Researcher: The target is a Paracoccus protein of the N4 Gp49/Sf6 Gp66 family, or possibly one domain of it: MTAQTMQNTVTAPAIEANILSQEFINPPSVPHMTLCVLRLRNGFAVIGEAAPADLANFDADYGRQLARADAIRKIWPFEGYLLRETLSQSGAEG

The starting design is an 89-residue minibinder: QSVREQLEELLDFFRDRISDELYERLRRAADRLRSQNFDGEQSGPLSWILDSAISIANEAIDNRDYFEYKGSVLLDILEDFIERYFPDN

Predicted structure:
């Protein structure tokens, strides 16, 4: 009961468990820019992006990995705020 | 900034911010890369990987679990790069 979703910190495994789906998009007008859309189980969504400064450095596989990592970076502070709010409302802090 | 310098900067950043196990694997991957001669085609994608990783020092998130995650992503990408361009046979 107290060991899983009511942890007092945000962790990478917890974030990964909340990801419902992912989608990668390279807009035709900017094909070296990779966008990663992550939908969370609660319906919240974020978009991460990665693009090299020099087009010659582009690689599709690395672009997807970097864009996904960027999307997860954006989730982290939102999960932190939610956790703090949840703990405050539940009276966990006392 | 050379690839060697970027790798040293990343190793220095992660040394006390991630687990010893992940650091050792990252260090071994970096050592493999530092022993190679790069041409223009190989160095481009590696430069992008390293530039993206170096930006972590400027992020507002100061969290050990986050650094472990970022280090693991970096390691996965570096190992894929090594296998693609310098397979050990």
């Amino acid at each position: 009961m107290t060991a899983q979703t009511m942890q007092n910190t945000v962790t990478a495994p917890a974030i990964e468990a909340n990801i419902l789906s992912q989608e990668f998009i390279n807009p035709p007008s900017v094909p070296h820019m990779t966008l990663c859309v992550l939908r969370l189980r609660n319906g919240f969504a974020v978009i991460g992006e990665a693009a090299p400064a020099d087009l010659a450095n582009f690689d599709a596989d690395y672009g997807r990995q970097l864009a996904r990592a960027d999307a997860i970076r954006k989730i982290w502070p939102f999960e932190g705020y939610l956790l703090r709010e949840t703990l405050s409302q539940s009276g966990a802090e006392g | 900034q050379s690839v060697r310098e970027q790798l040293e900067e990343l190793l220095d950043f992660f040394r006390d911010r991630i687990s010893d196990e992940l650091y050792e694997r990252l260090r071994r991957a970096a050592d493999r890369l530092r022993s190679q001669n790069f041409d223009g085609e190989q160095s481009g994608p590696l430069s992008w990987i390293l530039d993206s990783a170096i930006s972590i020092a400027n992020e507002a998130i100061d969290n050990r679990d986050y650094f472990e995650y970022k280090g693991s992503v970096l390691l996965d990408i570096l190992e894929d790069f090594i296998e693609r361009y310098f397979p050990d046979n």

Where does it sit?

Modeller: On a largely helical site. Binder helices 3 and 4 cover the target's Tyr62, Leu66, Ile72 and Trp76, along with its charged Asp59, Asp61 and Arg73. Every structure and binding outcome here is computed, not measured.

Researcher: The first round makes binder mutations Ser52→Met in helix 3 and Phe81→Arg in helix 4. The original residues touch target Leu66 and Tyr62, respectively. Could this cost some grip?

Modeller: Yes, the predicted grip loosens greatly, so the starting design remains the incumbent. No reliable pose emerges. Replacing an aromatic contact with a charge may be costly, but the two effects cannot be separated.

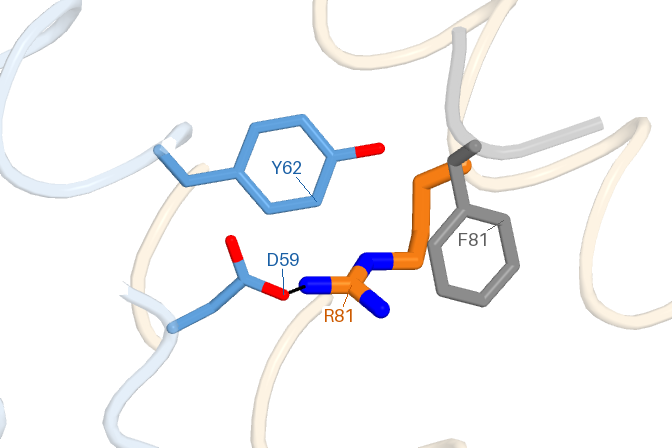
Phe81→Arg near target Asp59 and Tyr62, with the old side chain gray, the new one orange and target residues blue. Throughout, dashed lines are the polar contacts of just the one model drawn; the text goes by what most predictions agree on, which may be fewer bonds.

Researcher: Is Ser52→Glu alone, at that contact with target Leu66, likely to reinforce the interaction?

Modeller: Yes, it is predicted to, and this becomes the incumbent. Glutamate still rests against target Leu66, and its longer side chain may cover the leucine better while leaving the charge exposed.

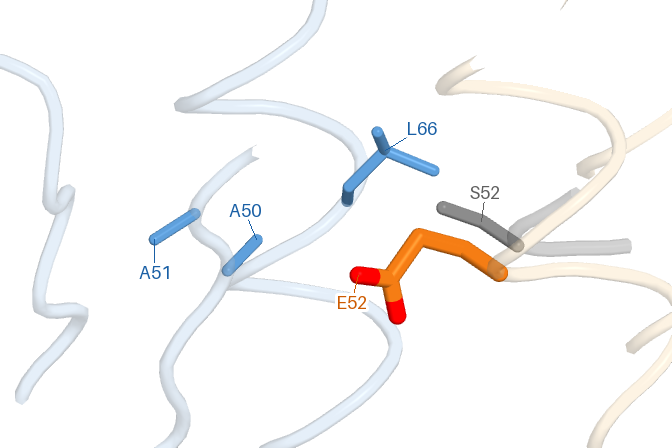
Ser52→Glu with target Ala50, Ala51 and Leu66.

Researcher: Binder Pro45 in helix 3 touches target Asp59 and Tyr62, while Ile77 in helix 4 meets target Tyr62, Gln65 and Leu66. Do Pro45→Lys and Ile77→Leu make a stronger binder?

Modeller: Yes, far stronger in the model, and both carry forward. Each keeps those neighbours, and the lysine adds a salt bridge to target Asp59. Among other shifts, binder Trp48 reaches target Tyr62, and binder Asp80 hydrogen-bonds to target Gln65. Charge pairing, removing a helical proline and leucine's shape could all contribute.

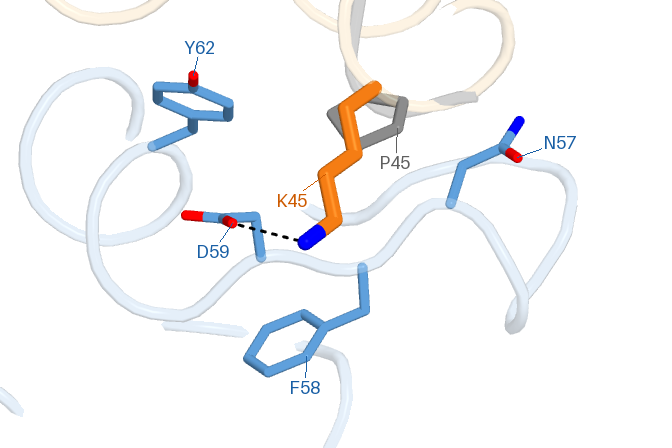
Pro45→Lys with target Asn57, Phe58, Asp59 and Tyr62.

Researcher: Binder Arg84 in helix 4 forms salt bridges with target Asp59 and Asp61 and leans on target Tyr62. Does Arg84→Val impair binding?

Modeller: Yes, predicted binding is severely impaired, and arginine stays. Valine makes no lasting target contact, presumably because it is short and uncharged.

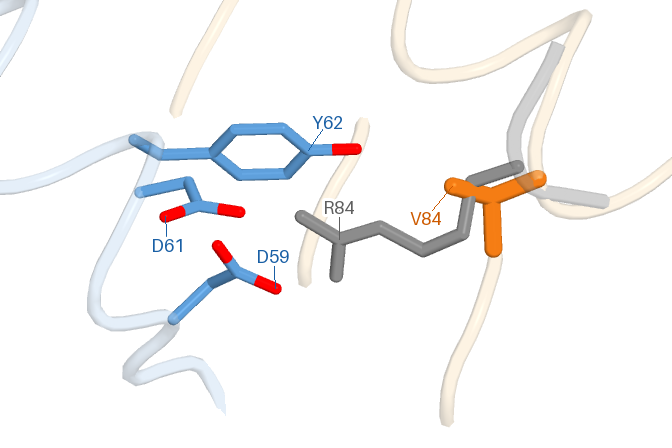
Arg84→Val with target Asp59, Asp61 and Tyr62.

Researcher: In binder helix 4, Tyr69 lies against target Ala12, Ile72 and Trp76, while Asp76 grazes target Gln65. Could Tyr69→Thr with Asp76→Phe loosen the grip?

Modeller: Yes, the modelled grip loosens sharply, and neither is kept. There is no trustworthy pose to inspect. Losing the tyrosine ring may uncover a hydrophobic patch, though the new phenylalanine could also be responsible.

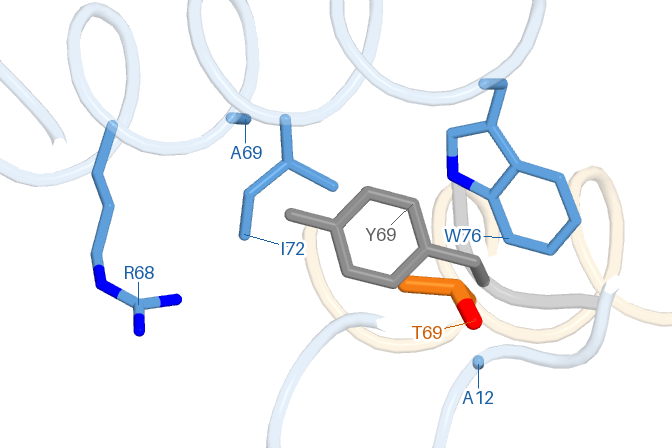
Tyr69→Thr with target Ala12, Ile72 and Trp76.

Researcher: Binder Gly44 in helix 3 only brushes target Asn57. Is Gly44→Gln likely to reinforce the interaction?

Modeller: No, it is predicted to undermine it, so glycine stays. Glutamine contacts target Ala56 and Asn57, and binder Trp48 also reaches that asparagine. These added contacts do not explain the decline.

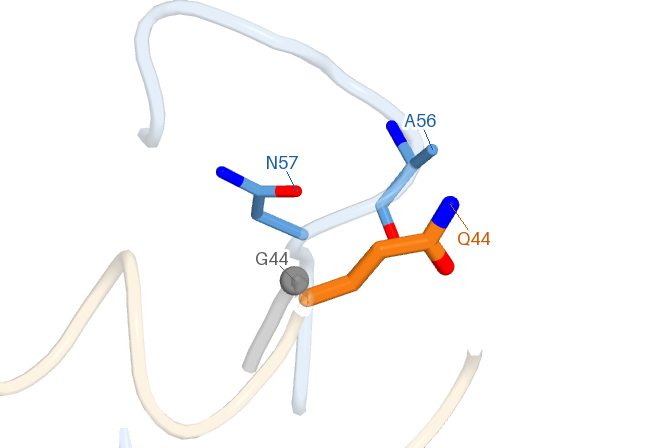
Gly44→Gln with target Ala56 and Asn57.

Researcher: Back to the binder arginine that meets target Asp59, Asp61 and Tyr62. Is the Arg84→Asn variant stronger than the incumbent?

Modeller: No, it is computed to be far weaker and is dropped. Asparagine loses the salt bridges and scarcely reaches target Tyr62. Since both polar and nonpolar replacements fare badly, arginine's charge and length probably matter.

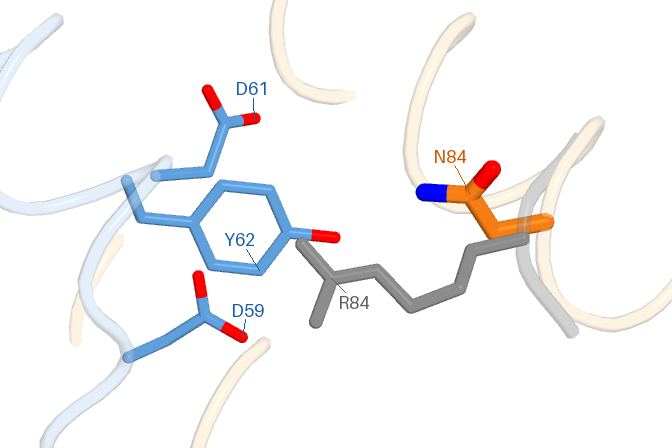
Arg84→Asn with target Asp59, Asp61 and Tyr62.

Researcher: This round combines Ser55→Arg in helix 3 with Tyr66→Phe and Lys70→Leu in helix 4. Of the old residues, only the tyrosine has steady contacts, with target Arg73 and Trp76. Does the combination impair binding?

Modeller: No, it improves predicted binding, and all three join the incumbent. The arginine forms a salt bridge with target Asp70 and hydrogen-bonds to the backbone of target Glu49, although it approaches the like charge of target Arg73. The phenylalanine keeps the old contacts and adds target Ile72, while the leucine skims target Ala69. Binder Asp80 loses its bond to target Gln65. New polar links and nonpolar packing may outweigh that, but no mutation is isolated.

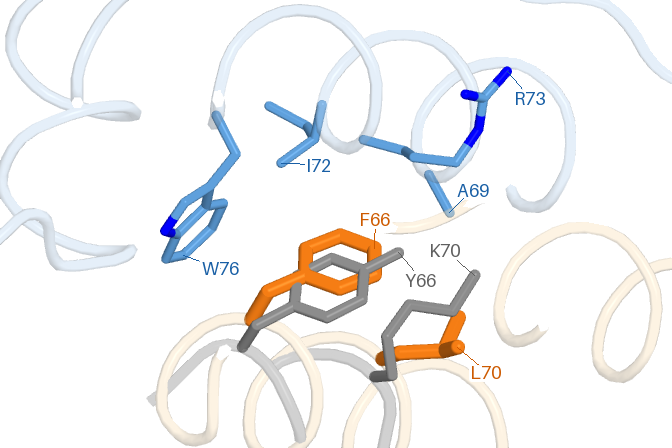
Tyr66→Phe and Lys70→Leu with target Ala69, Ile72, Arg73 and Trp76.

Researcher: Binder Glu59 in helix 3 forms a salt bridge with target Arg73 but lies near the negative target Asp70. Could Glu59→Ala cost some grip?

Modeller: No, the predicted grip stays about as before, and the incumbent stands. Alanine still touches target Arg73. Losing an attraction and a repulsion together may roughly cancel out.

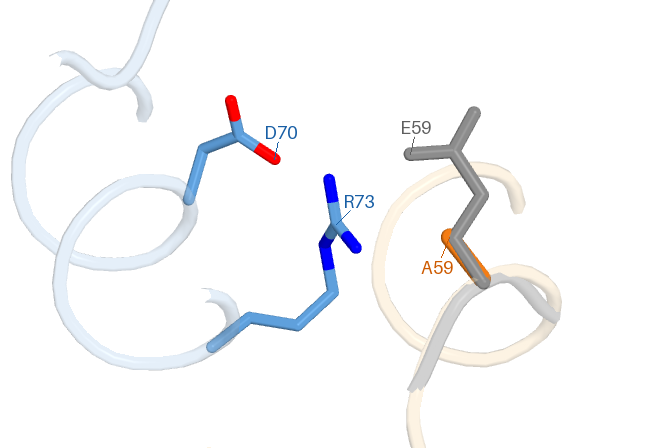
Glu59→Ala with target Asp70 and Arg73.

Researcher: Binder Trp48 in helix 3 spreads over target Ala50 to Pro52, Asn57 to Asp59, Tyr62, Gly63 and Leu66, and hydrogen-bonds to the backbone of target Ala51. Is Trp48→Tyr, with Glu59→Ala beside target Arg73, likely to reinforce the interaction?

Modeller: No, the model leaves it much as it is, and neither is adopted. Tyrosine loses the hydrogen bond and the contact with target Asp59 but covers the rest, suggesting that another large aromatic ring can serve here.

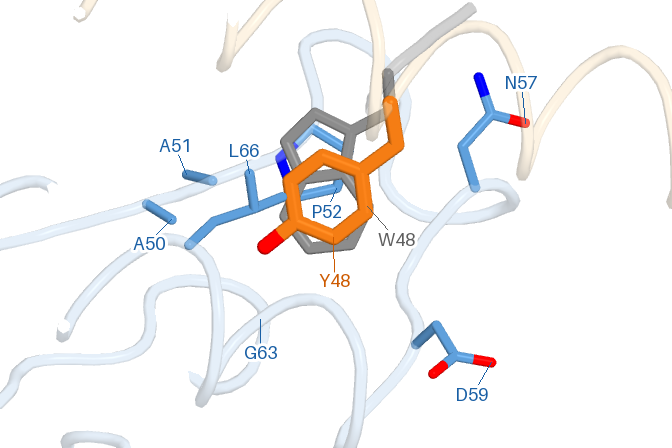
Trp48→Tyr with target Ala51, Pro52, Asp59 and Leu66.

Researcher: Binder Phe38, in a loop, and Ala53, in helix 3, have no stable target contacts. Do Phe38→Met and Ala53→Ser, again with Glu59→Ala removing the bridge to target Arg73, give a stronger binder?

Modeller: No, a roughly equivalent one by prediction, so nothing changes. Methionine stays off the target, serine just grazes target Leu66, and alanine still meets target Arg73.

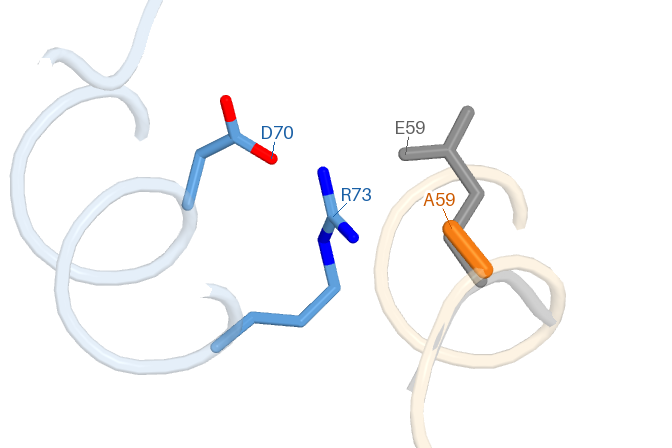
Glu59→Ala beside target Asp70 and Arg73.

Researcher: Next, Ala53→Ser, at that noncontacting position, accompanies Phe81→Val, which replaces the ring against target Tyr62. Does the pair impair binding?

Modeller: No, modelled binding is left intact, though the incumbent stays. Valine still touches target Tyr62, and serine brushes target Leu66. Binder Asp80 gains a hydrogen bond to that tyrosine, and binder Arg55 a salt bridge to target Glu49. A smaller hydrophobic residue seems tolerable, perhaps helped by these links.

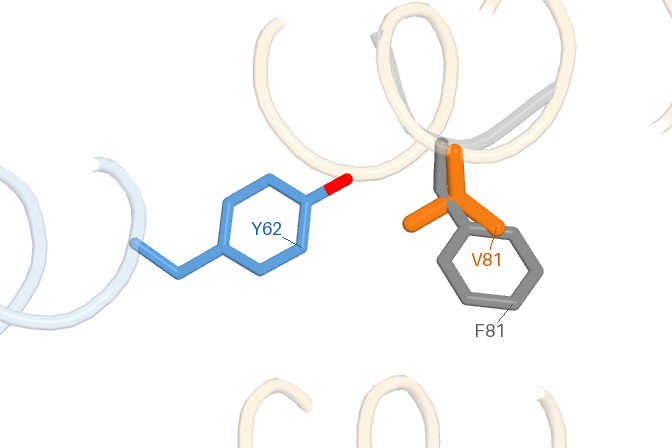
Phe81→Val with target Tyr62.

Researcher: Ser2→Thr and Asn37→Arg fall in binder loops, and Ser43→Ala in helix 3. None of the original residues holds a target contact. Could these loosen the grip?

Modeller: No, the computed grip is about the same, and none is retained. The replacements do not engage the target either, which probably explains it.

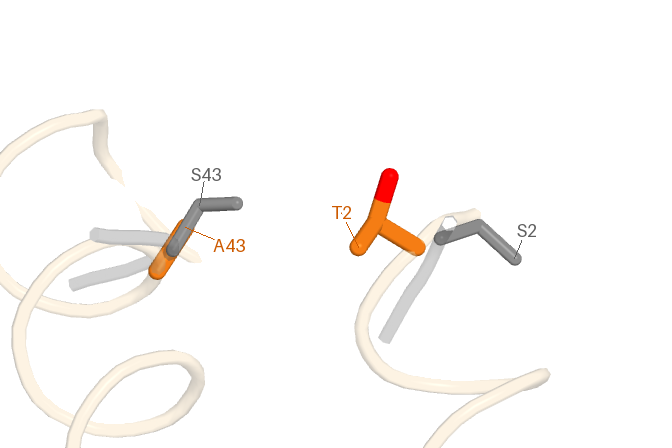
Ser2→Thr and Ser43→Ala, with no target residue near enough to draw.

Researcher: Binder Ala60, in the loop after helix 3, touches target Arg73. Is Ala60→Tyr likely to reinforce the interaction?

Modeller: No, it is expected to undermine it, so alanine remains. Tyrosine adds contacts with target Trp76 and Pro77, but binder Asn63 loses its hydrogen bond to that tryptophan, and binder Phe66 loses target Ile72. The bulky ring may displace useful neighbours.

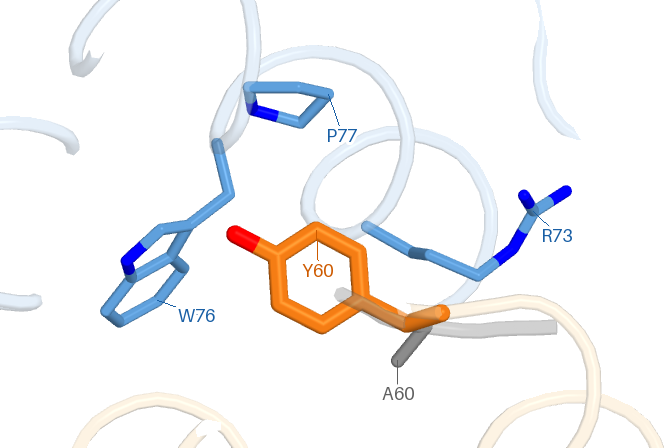
Ala60→Tyr with target Arg73, Trp76 and Pro77.

Researcher: Does Phe38→Met alone, at that loop position off the interface, make a stronger binder?

Modeller: No, its predicted strength is equivalent, and it is set aside. Methionine finds no steady partner. A backbone hydrogen bond appears between binder Gly44 and target Asn57, without evident benefit.

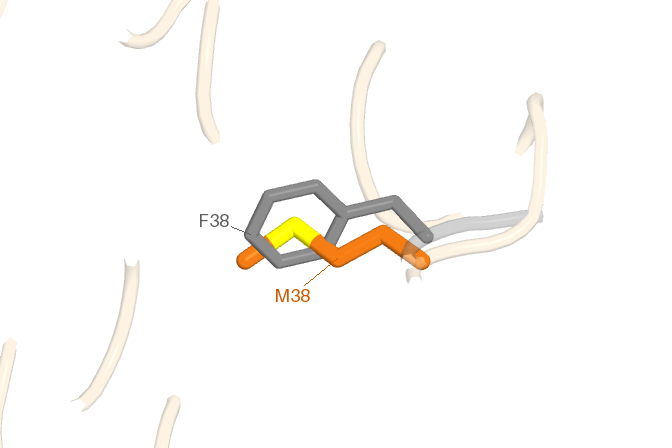
Phe38→Met, with no target residue near enough to draw.

Researcher: Binder Ile56 in helix 3 sits against target Ala69, Asp70 and Arg73. Binder Glu59 pairs with that arginine, and binder Phe81 touches target Tyr62. Do Ile56→Val, Glu59→Ile and Phe81→Met impair binding?

Modeller: Yes, predicted binding is impaired, and the incumbent holds. Valine keeps only target Arg73, the new isoleucine touches it without a salt bridge, and methionine still meets target Tyr62. Because binder positions 59 and 81 tolerate some other replacements, shortening Ile56 is a plausible but unproven cause.

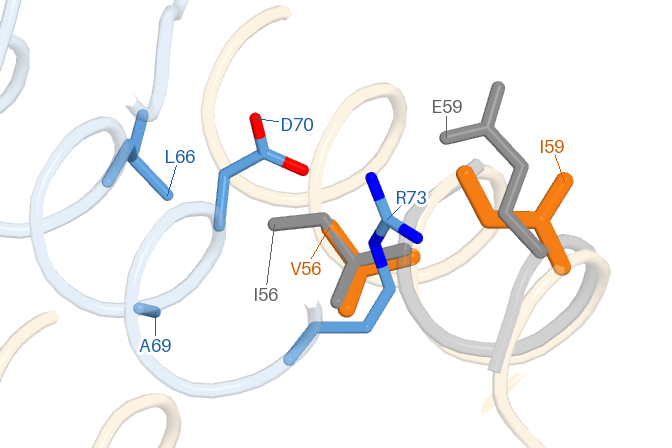
Ile56→Val and Glu59→Ile with target Leu66, Ala69, Asp70 and Arg73.

Researcher: Which design is best overall?

Modeller: The one carrying Pro45→Lys, Ser52→Glu, Ser55→Arg, Tyr66→Phe, Lys70→Leu and Ile77→Leu. It has a confidently modelled interface and is predicted to bind far better than the start: QSVREQLEELLDFFRDRISDELYERLRRAADRLRSQNFDGEQSGKLSWILDEAIRIANEAIDNRDFFEYLGSVLLDLLEDFIERYFPDN

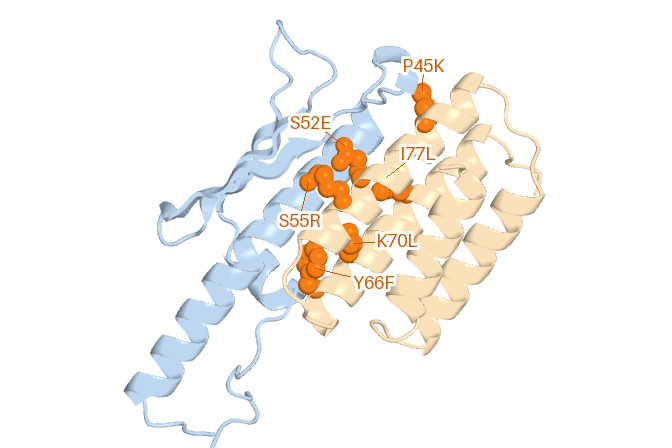
The final complex, with the target pale blue, the binder pale orange and side chains that differ from the start as orange spheres.

Researcher: What does this target want from a binder?

Modeller: The predictions favor long, positive side chains facing its aspartates. Binder Arg84 near target Asp59 is the clearest case, while the binder's Lys45 and Arg55 have support only in combination with other mutations.

They also favor broad nonpolar cover from target Tyr62 to Trp76. On the binder, that means a large aromatic at 48, rings at 66 and 69, isoleucine at 56, leucine at 77 and a hydrophobic residue at 81, though these too are inferred from grouped changes. Glutamate is preferred over serine at binder position 52, and the charge at 59 seems dispensable.

The predictions argue against shortening binder Arg84, putting glutamine at 44 or putting tyrosine at 60. As those last two suggest, touching more of the target does not always make a better design.